Interviewer: The target is the type VI secretion system tube protein TssD, from unclassified Sorangiineae.

Target sequence: MSFEFYISIKGKSQKQFKPETKKAGRSEKHIPCIKFFMSSQVPVDANSGEAKGHRQHKPLIVTKEWGAASPQILQAHWTNEVLDEVVIDVVGRDKDGKREIVVEQIKLTDAVITSVERYSSASAKATVDTDVQHLEDIGFRFRKIEVENKEAGTATSDDWLTPGS

Starting minibinder: GYEEFLEKVDELIDELRDFVKENKDPSKEELAEFLEEQMEKFKDNDGKEYLEKAFKKILENSKDAKELAVRFRIFLSDILDAQ

This is the structural model for those sequences.
Amino acid sequence: MSFEFYISIKGKSQKQFKPETKKAGRSEKHIPCIKFFMSSQVPVDANSGEAKGHRQHKPLIVTKEWGAASPQILQAHWTNEVLDEVVIDVVGRDKDGKREIVVEQIKLTDAVITSVERYSSASAKATVDTDVQHLEDIGFRFRKIEVENKEAGTATSDDWLTPGS
Amino acid sequence: GYEEFLEKVDELIDELRDFVKENKDPSKEELAEFLEEQMEKFKDNDGKEYLEKAFKKILENSKDAKELAVRFRIFLSDILDAQ
């Protein structure tokens, strides 16, 4: 089984960001993504080994090919636009491969794009194939994150204003 | 030094959270005044001017207290991660 990643972005200024797929059910607001990285940790005092300070979420990184939303992403980054929501769907298929299912959903509320790194496989030394990829890594910080495993029916959230909820 | 600066930034994030929780619908001006007062705790730190410059730009570009709080908190978090 392999997973597909889709994001949708709604900005306070730019509203719904343009879709980058024509896939049925995804063509109105979804952007396919290749890679997702999330990291959360509590700083630790090196001398005592005890926790110091609060849990910190590193920027959530999404990698995608350049597309229709790329100028909107750059604009949001350059203007520090607050994004009302960013929704990440982790989509798989059932055991028989017949149905698309959302296995996990991550929702960011009050997010800001804090980094955009754009690169091209024309400069990629590790790629031996002639397929050219134009990629961007997009870093999000947020006030609230919600994580739901839809398959198992489990969920959690963290809101800077009400930690641990 | 730099570690002292980072500790004060972490404390400022906590103070900002507490202010927003305790003052349920602060005006942008009320939040800005609070943040200016908190930044005085950096008076003996080389980073104070850096914080004030970023704060002024964020304040100017924010239309309400929510945008100011979200943007400034995120800016402070980026400072903590820069190491």

Designer: Every structure and binding effect here is computed, not measured.

Interviewer: The first candidate makes binder edits R17V and K66R. What do the old residues touch?

Designer: R17, in helix 1, rests against target W160 and P163; K66, in helix 4, forms a salt bridge with target D110. The pair is predicted to weaken binding. No reliable complex emerges, and neither edit can be singled out.

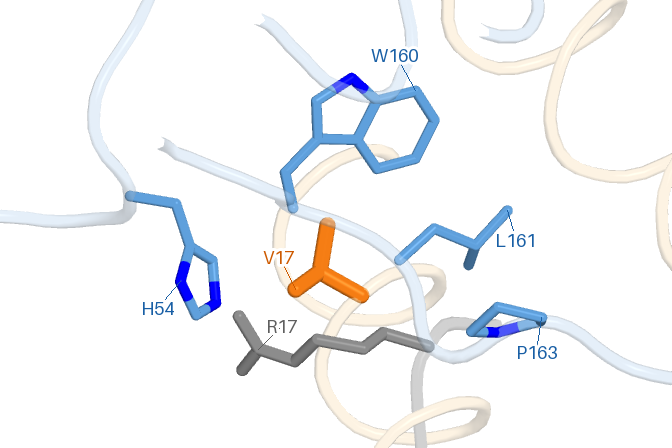
R17V near target W160 and P163, with the old side chain gray, the new orange and target residues blue. Here and below, any dashes link polar atoms that lie close in one sampled model; a bond that most other predictions lack is treated as absent in the text.

Interviewer: What about D10S with I74L?

Designer: D10 grazes target G53 and Q56, while I74 lies against target V112 and R141. Predicted binding weakens sharply. The binder's placement becomes uncertain, leaving no contacts to explain why.

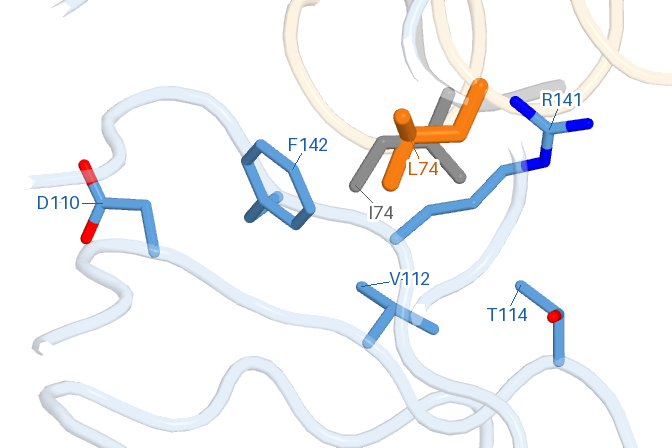
I74L near target V112 and R141.

Interviewer: And K24R?

Designer: K24 sits in a binder loop without a lasting target contact. Predicted binding is essentially unchanged. Arginine finds no steady partner either, so the starting design remains the reference.

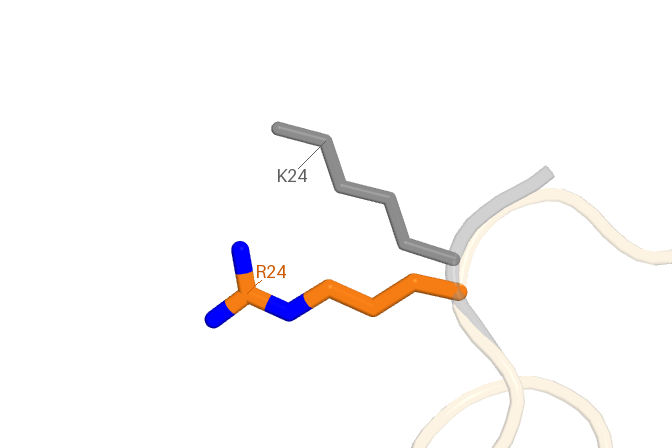
K24R, with no target residue close enough to draw.

Interviewer: I13L and I58L together?

Designer: I13 touches target W160, and I58, in helix 3, brushes target N80. These edits are predicted to weaken binding. Without a dependable complex, I can only suggest that side-chain branching matters at one or both sites.

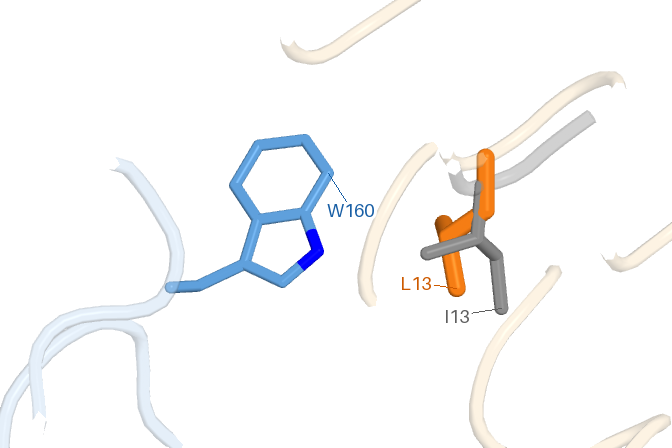
I13L beside target W160.

Interviewer: What does R17V do alone?

Designer: It replaces the arginine against target W160 and P163, and is predicted to weaken binding greatly. No convincing arrangement remains. Valine may be too short to cover the tryptophan, or the charge may matter.

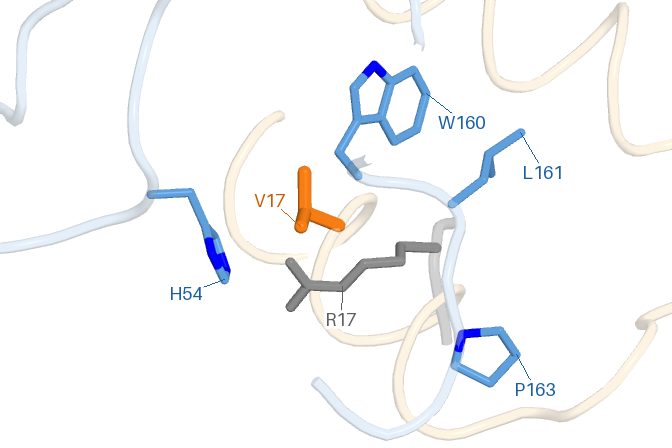
R17V near target W160, L161 and P163.

Interviewer: How about R17I with R71K?

Designer: R17 meets that same patch; R71 hydrogen-bonds to target N80's backbone and leans on N80 and V82. Predicted binding again weakens greatly. The complex is uncertain; the loss echoes R17V, though R71K could contribute.

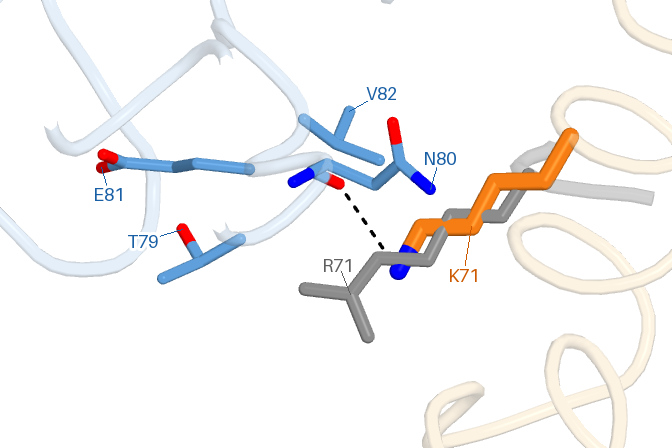
R71K near target N80 and V82.

Interviewer: Next, K21R with I74A?

Designer: K21 just reaches target L161; I74 contacts target V112 and R141. The pair is predicted to strengthen binding greatly and becomes the reference. R21 hydrogen-bonds to the backbone of target W160 and T162 and lies along L161, T162 and P163. A74 keeps the R141 contact, and binder S77 gains a backbone hydrogen bond with R141, while binder D14 loses target H54 and R17 loses P163. Arginine may secure the loop while alanine lets helix 4 settle, but their effects aren't separated.

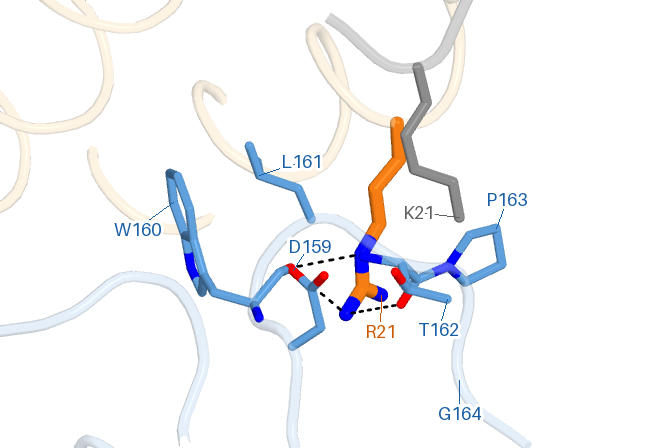
K21R beside target W160, L161, T162 and P163.

Interviewer: Then N61Q?

Designer: N61, in helix 3, has no persistent target partner. The edit is predicted to strengthen binding, so it joins the reference. Q61 hydrogen-bonds to target N80, probably because the extra methylene brings its amide within reach.

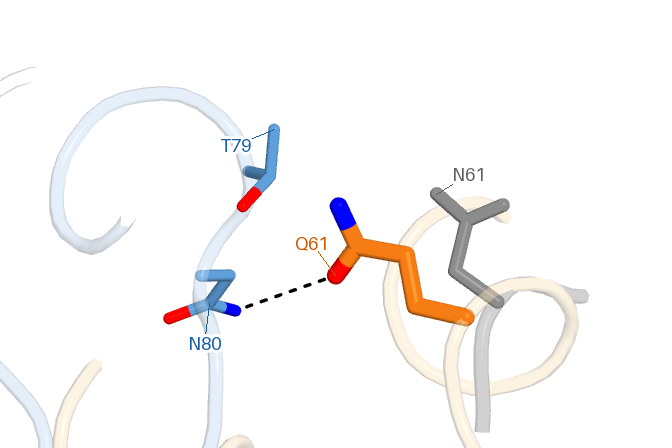
N61Q near target T79 and N80.

Interviewer: R73K with S77A?

Designer: R73 hydrogen-bonds to target F142's backbone and touches W160; S77 sits against target R141. Predicted binding hardly moves, and neither edit is kept. K73 loses the hydrogen bond but retains W160, and A77 still meets R141, suggesting that bond is dispensable here.

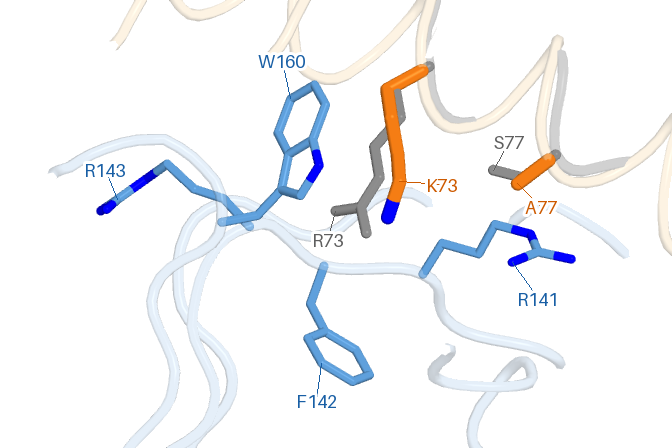
R73K and S77A near target R141, F142 and W160.

Interviewer: What about K66H with V70I?

Designer: In the reference, K66 only skims target D110, and V70 rests on it. Together they are predicted to strengthen binding, and both carry forward. H66 hydrogen-bonds to D110, while I70 spans target V82, D110 and R143. Binder I13 also gains contact with W160, and R21 a bond to T162's backbone. Fuller packing and the polar pairing may both help.

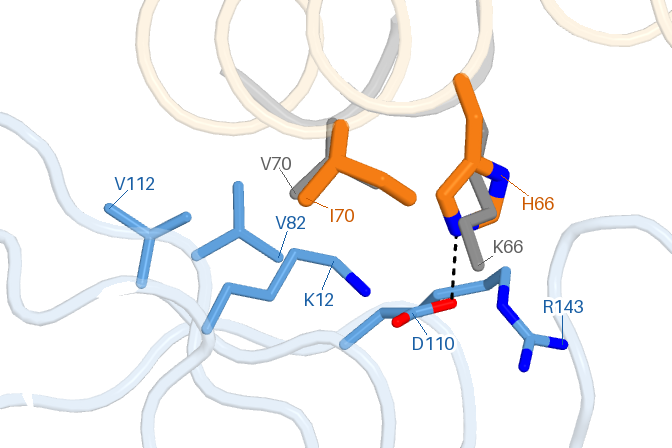
V70I and K66H near target V82, D110 and R143.

Interviewer: V20Y with R71L?

Designer: V20 touches target L161; R71 holds target N80's backbone and contacts V82. Predicted binding stays level, so the reference stands. Y20 keeps L161, and L71 lies against target N80, V82 and V112 without the hydrogen bond. Binder R21 loses its hold on W160 and L161. Added nonpolar contact may offset these losses.

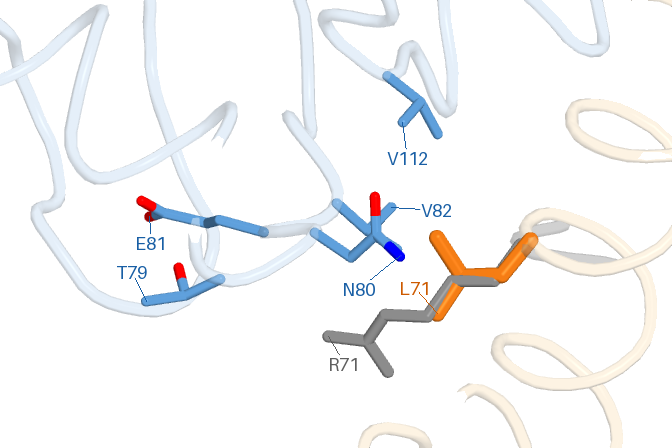
R71L near target N80, V82 and V112.

Interviewer: And R71K with D78N?

Designer: R71 bonds to target N80's backbone; D78 touches target T114 and forms a salt bridge with R141. This candidate is predicted to weaken binding. K71 keeps its packing but loses the bond, and neutral N78 offers R141 a hydrogen bond instead of a charge pair. Binder E67 gains contact with target K12. Either polar loss could explain the decline.

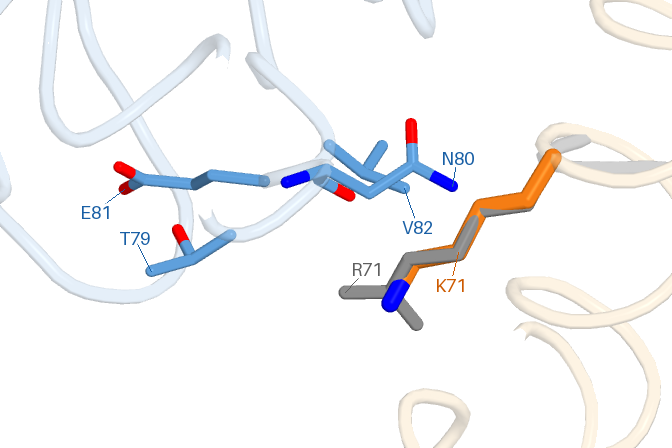
R71K beside target N80 and V82.

Interviewer: E67Y with R71M?

Designer: Both old residues touch target V82, with R71 also bonding to N80. The prediction is much weaker binding. No trustworthy complex forms, so the cause stays unclear.

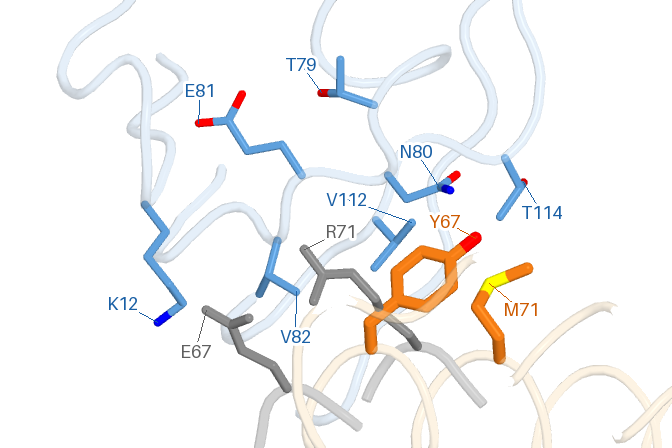
R71M and E67Y near target K12, N80 and V82.

Interviewer: Q61T with R71Y?

Designer: Q61 and R71 both hydrogen-bond to target N80. Changing them is predicted to weaken binding. Both replacements still bond to N80, but Y71 trades target V82 for V112, and binder R21 loses its bonds to W160 and T162. The binder may shift at that loop's expense.

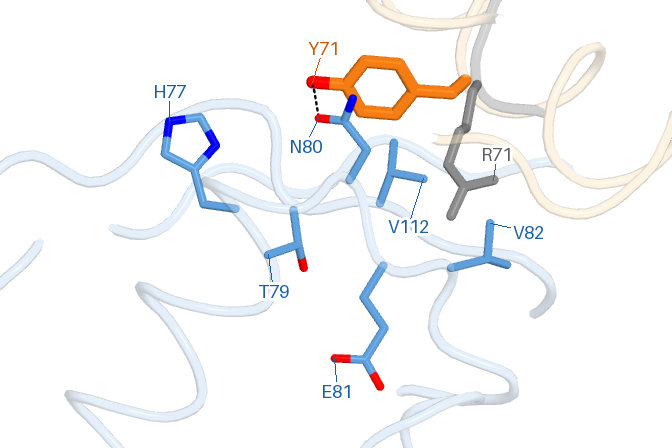
R71Y near target N80, V82 and V112.

Interviewer: What does D10Q do?

Designer: D10 makes only glancing contact with target Q56. Predicted binding is about the same, and the edit is dropped. Q10 hydrogen-bonds to Q56, but a bond at the edge may gain little over bonding to water.

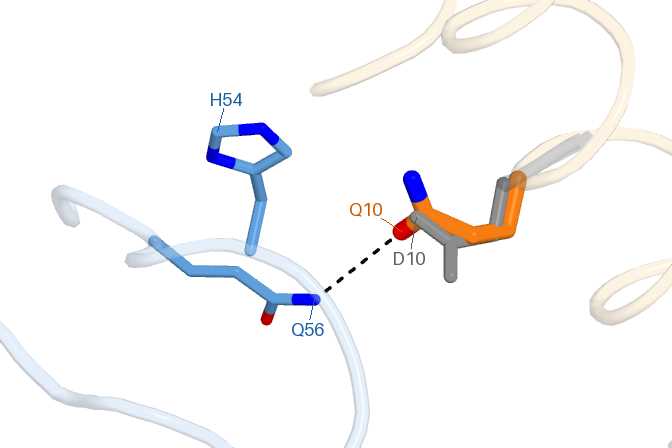
D10Q near target H54 and Q56.

Interviewer: And I70H?

Designer: I70 nestles against target V82, D110 and R143. Histidine is predicted to weaken binding substantially. It hydrogen-bonds to D110 and keeps R143, but loses V82. Binder R71 gains a bond to target T79's backbone and A74 reaches V112, while R21 releases W160 and T162. A polar ring probably fits this spot poorly and displaces the binder.

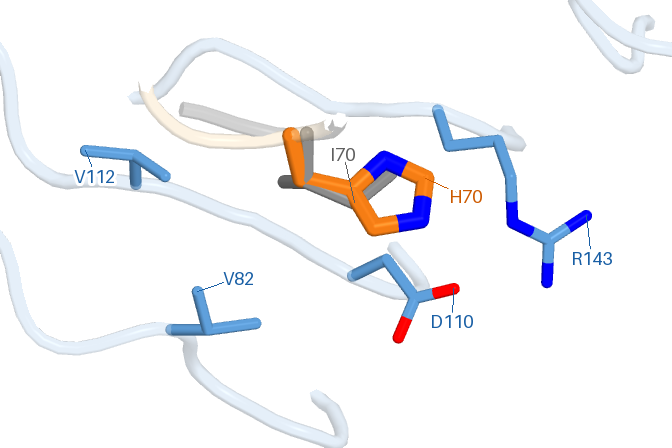
I70H among target V82, D110 and R143.

Interviewer: How about E67H?

Designer: E67 lies against target V82. Here the edit is predicted to weaken binding. H67 touches target K12 and V82, but binder I70 loses V82 and R21 loses T162. The ring may crowd its neighbors, and removing a negative charge near K12 could also cost.

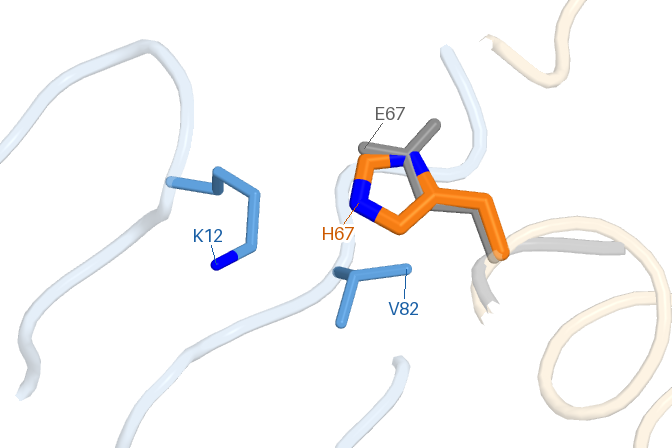
E67H beside target K12 and V82.

Interviewer: Which design is best overall?

Designer: The reference carrying K21R, N61Q, K66H, V70I and I74A. It has a confidently modelled interface and is predicted to bind far more strongly than the start.

Final sequence: GYEEFLEKVDELIDELRDFVRENKDPSKEELAEFLEEQMEKFKDNDGKEYLEKAFKKILEQSKDAHELAIRFRAFLSDILDAQ

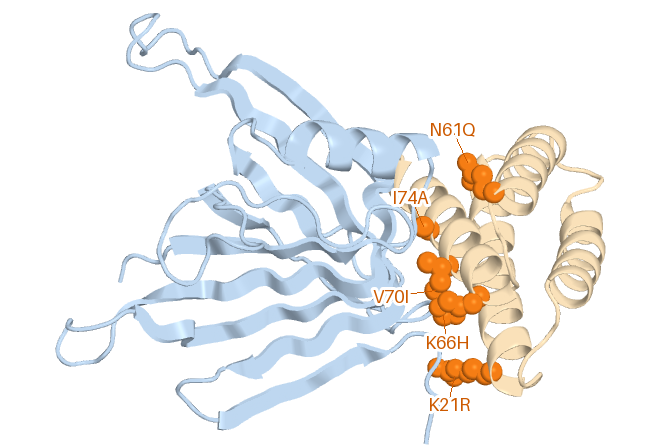
The final complex, with the target pale blue, the binder pale orange and changed side chains as orange spheres.

Interviewer: What does this target want from a binder?

Designer: The predictions favor covering the target's W160 to P163 loop with binder I13, L16, R17 and V20, with R21 hydrogen-bonding to its backbone. They favor glutamine at 61 for target N80. On helix 4, they favor histidine at 66 for target D110, nonpolar isoleucine at 70 against V82, and small alanine at 74, though these arrived in paired edits. Binder R71 holds target N80, while acidic D78 and D81 meet target R141, with D81 also reaching K58.

The predictions argue against valine at 17 and histidine at 67 or 70, and less directly against neutralizing D78. Judge the whole interface: several candidates add a local contact while loosening R21's grip, and none of those improves predicted binding.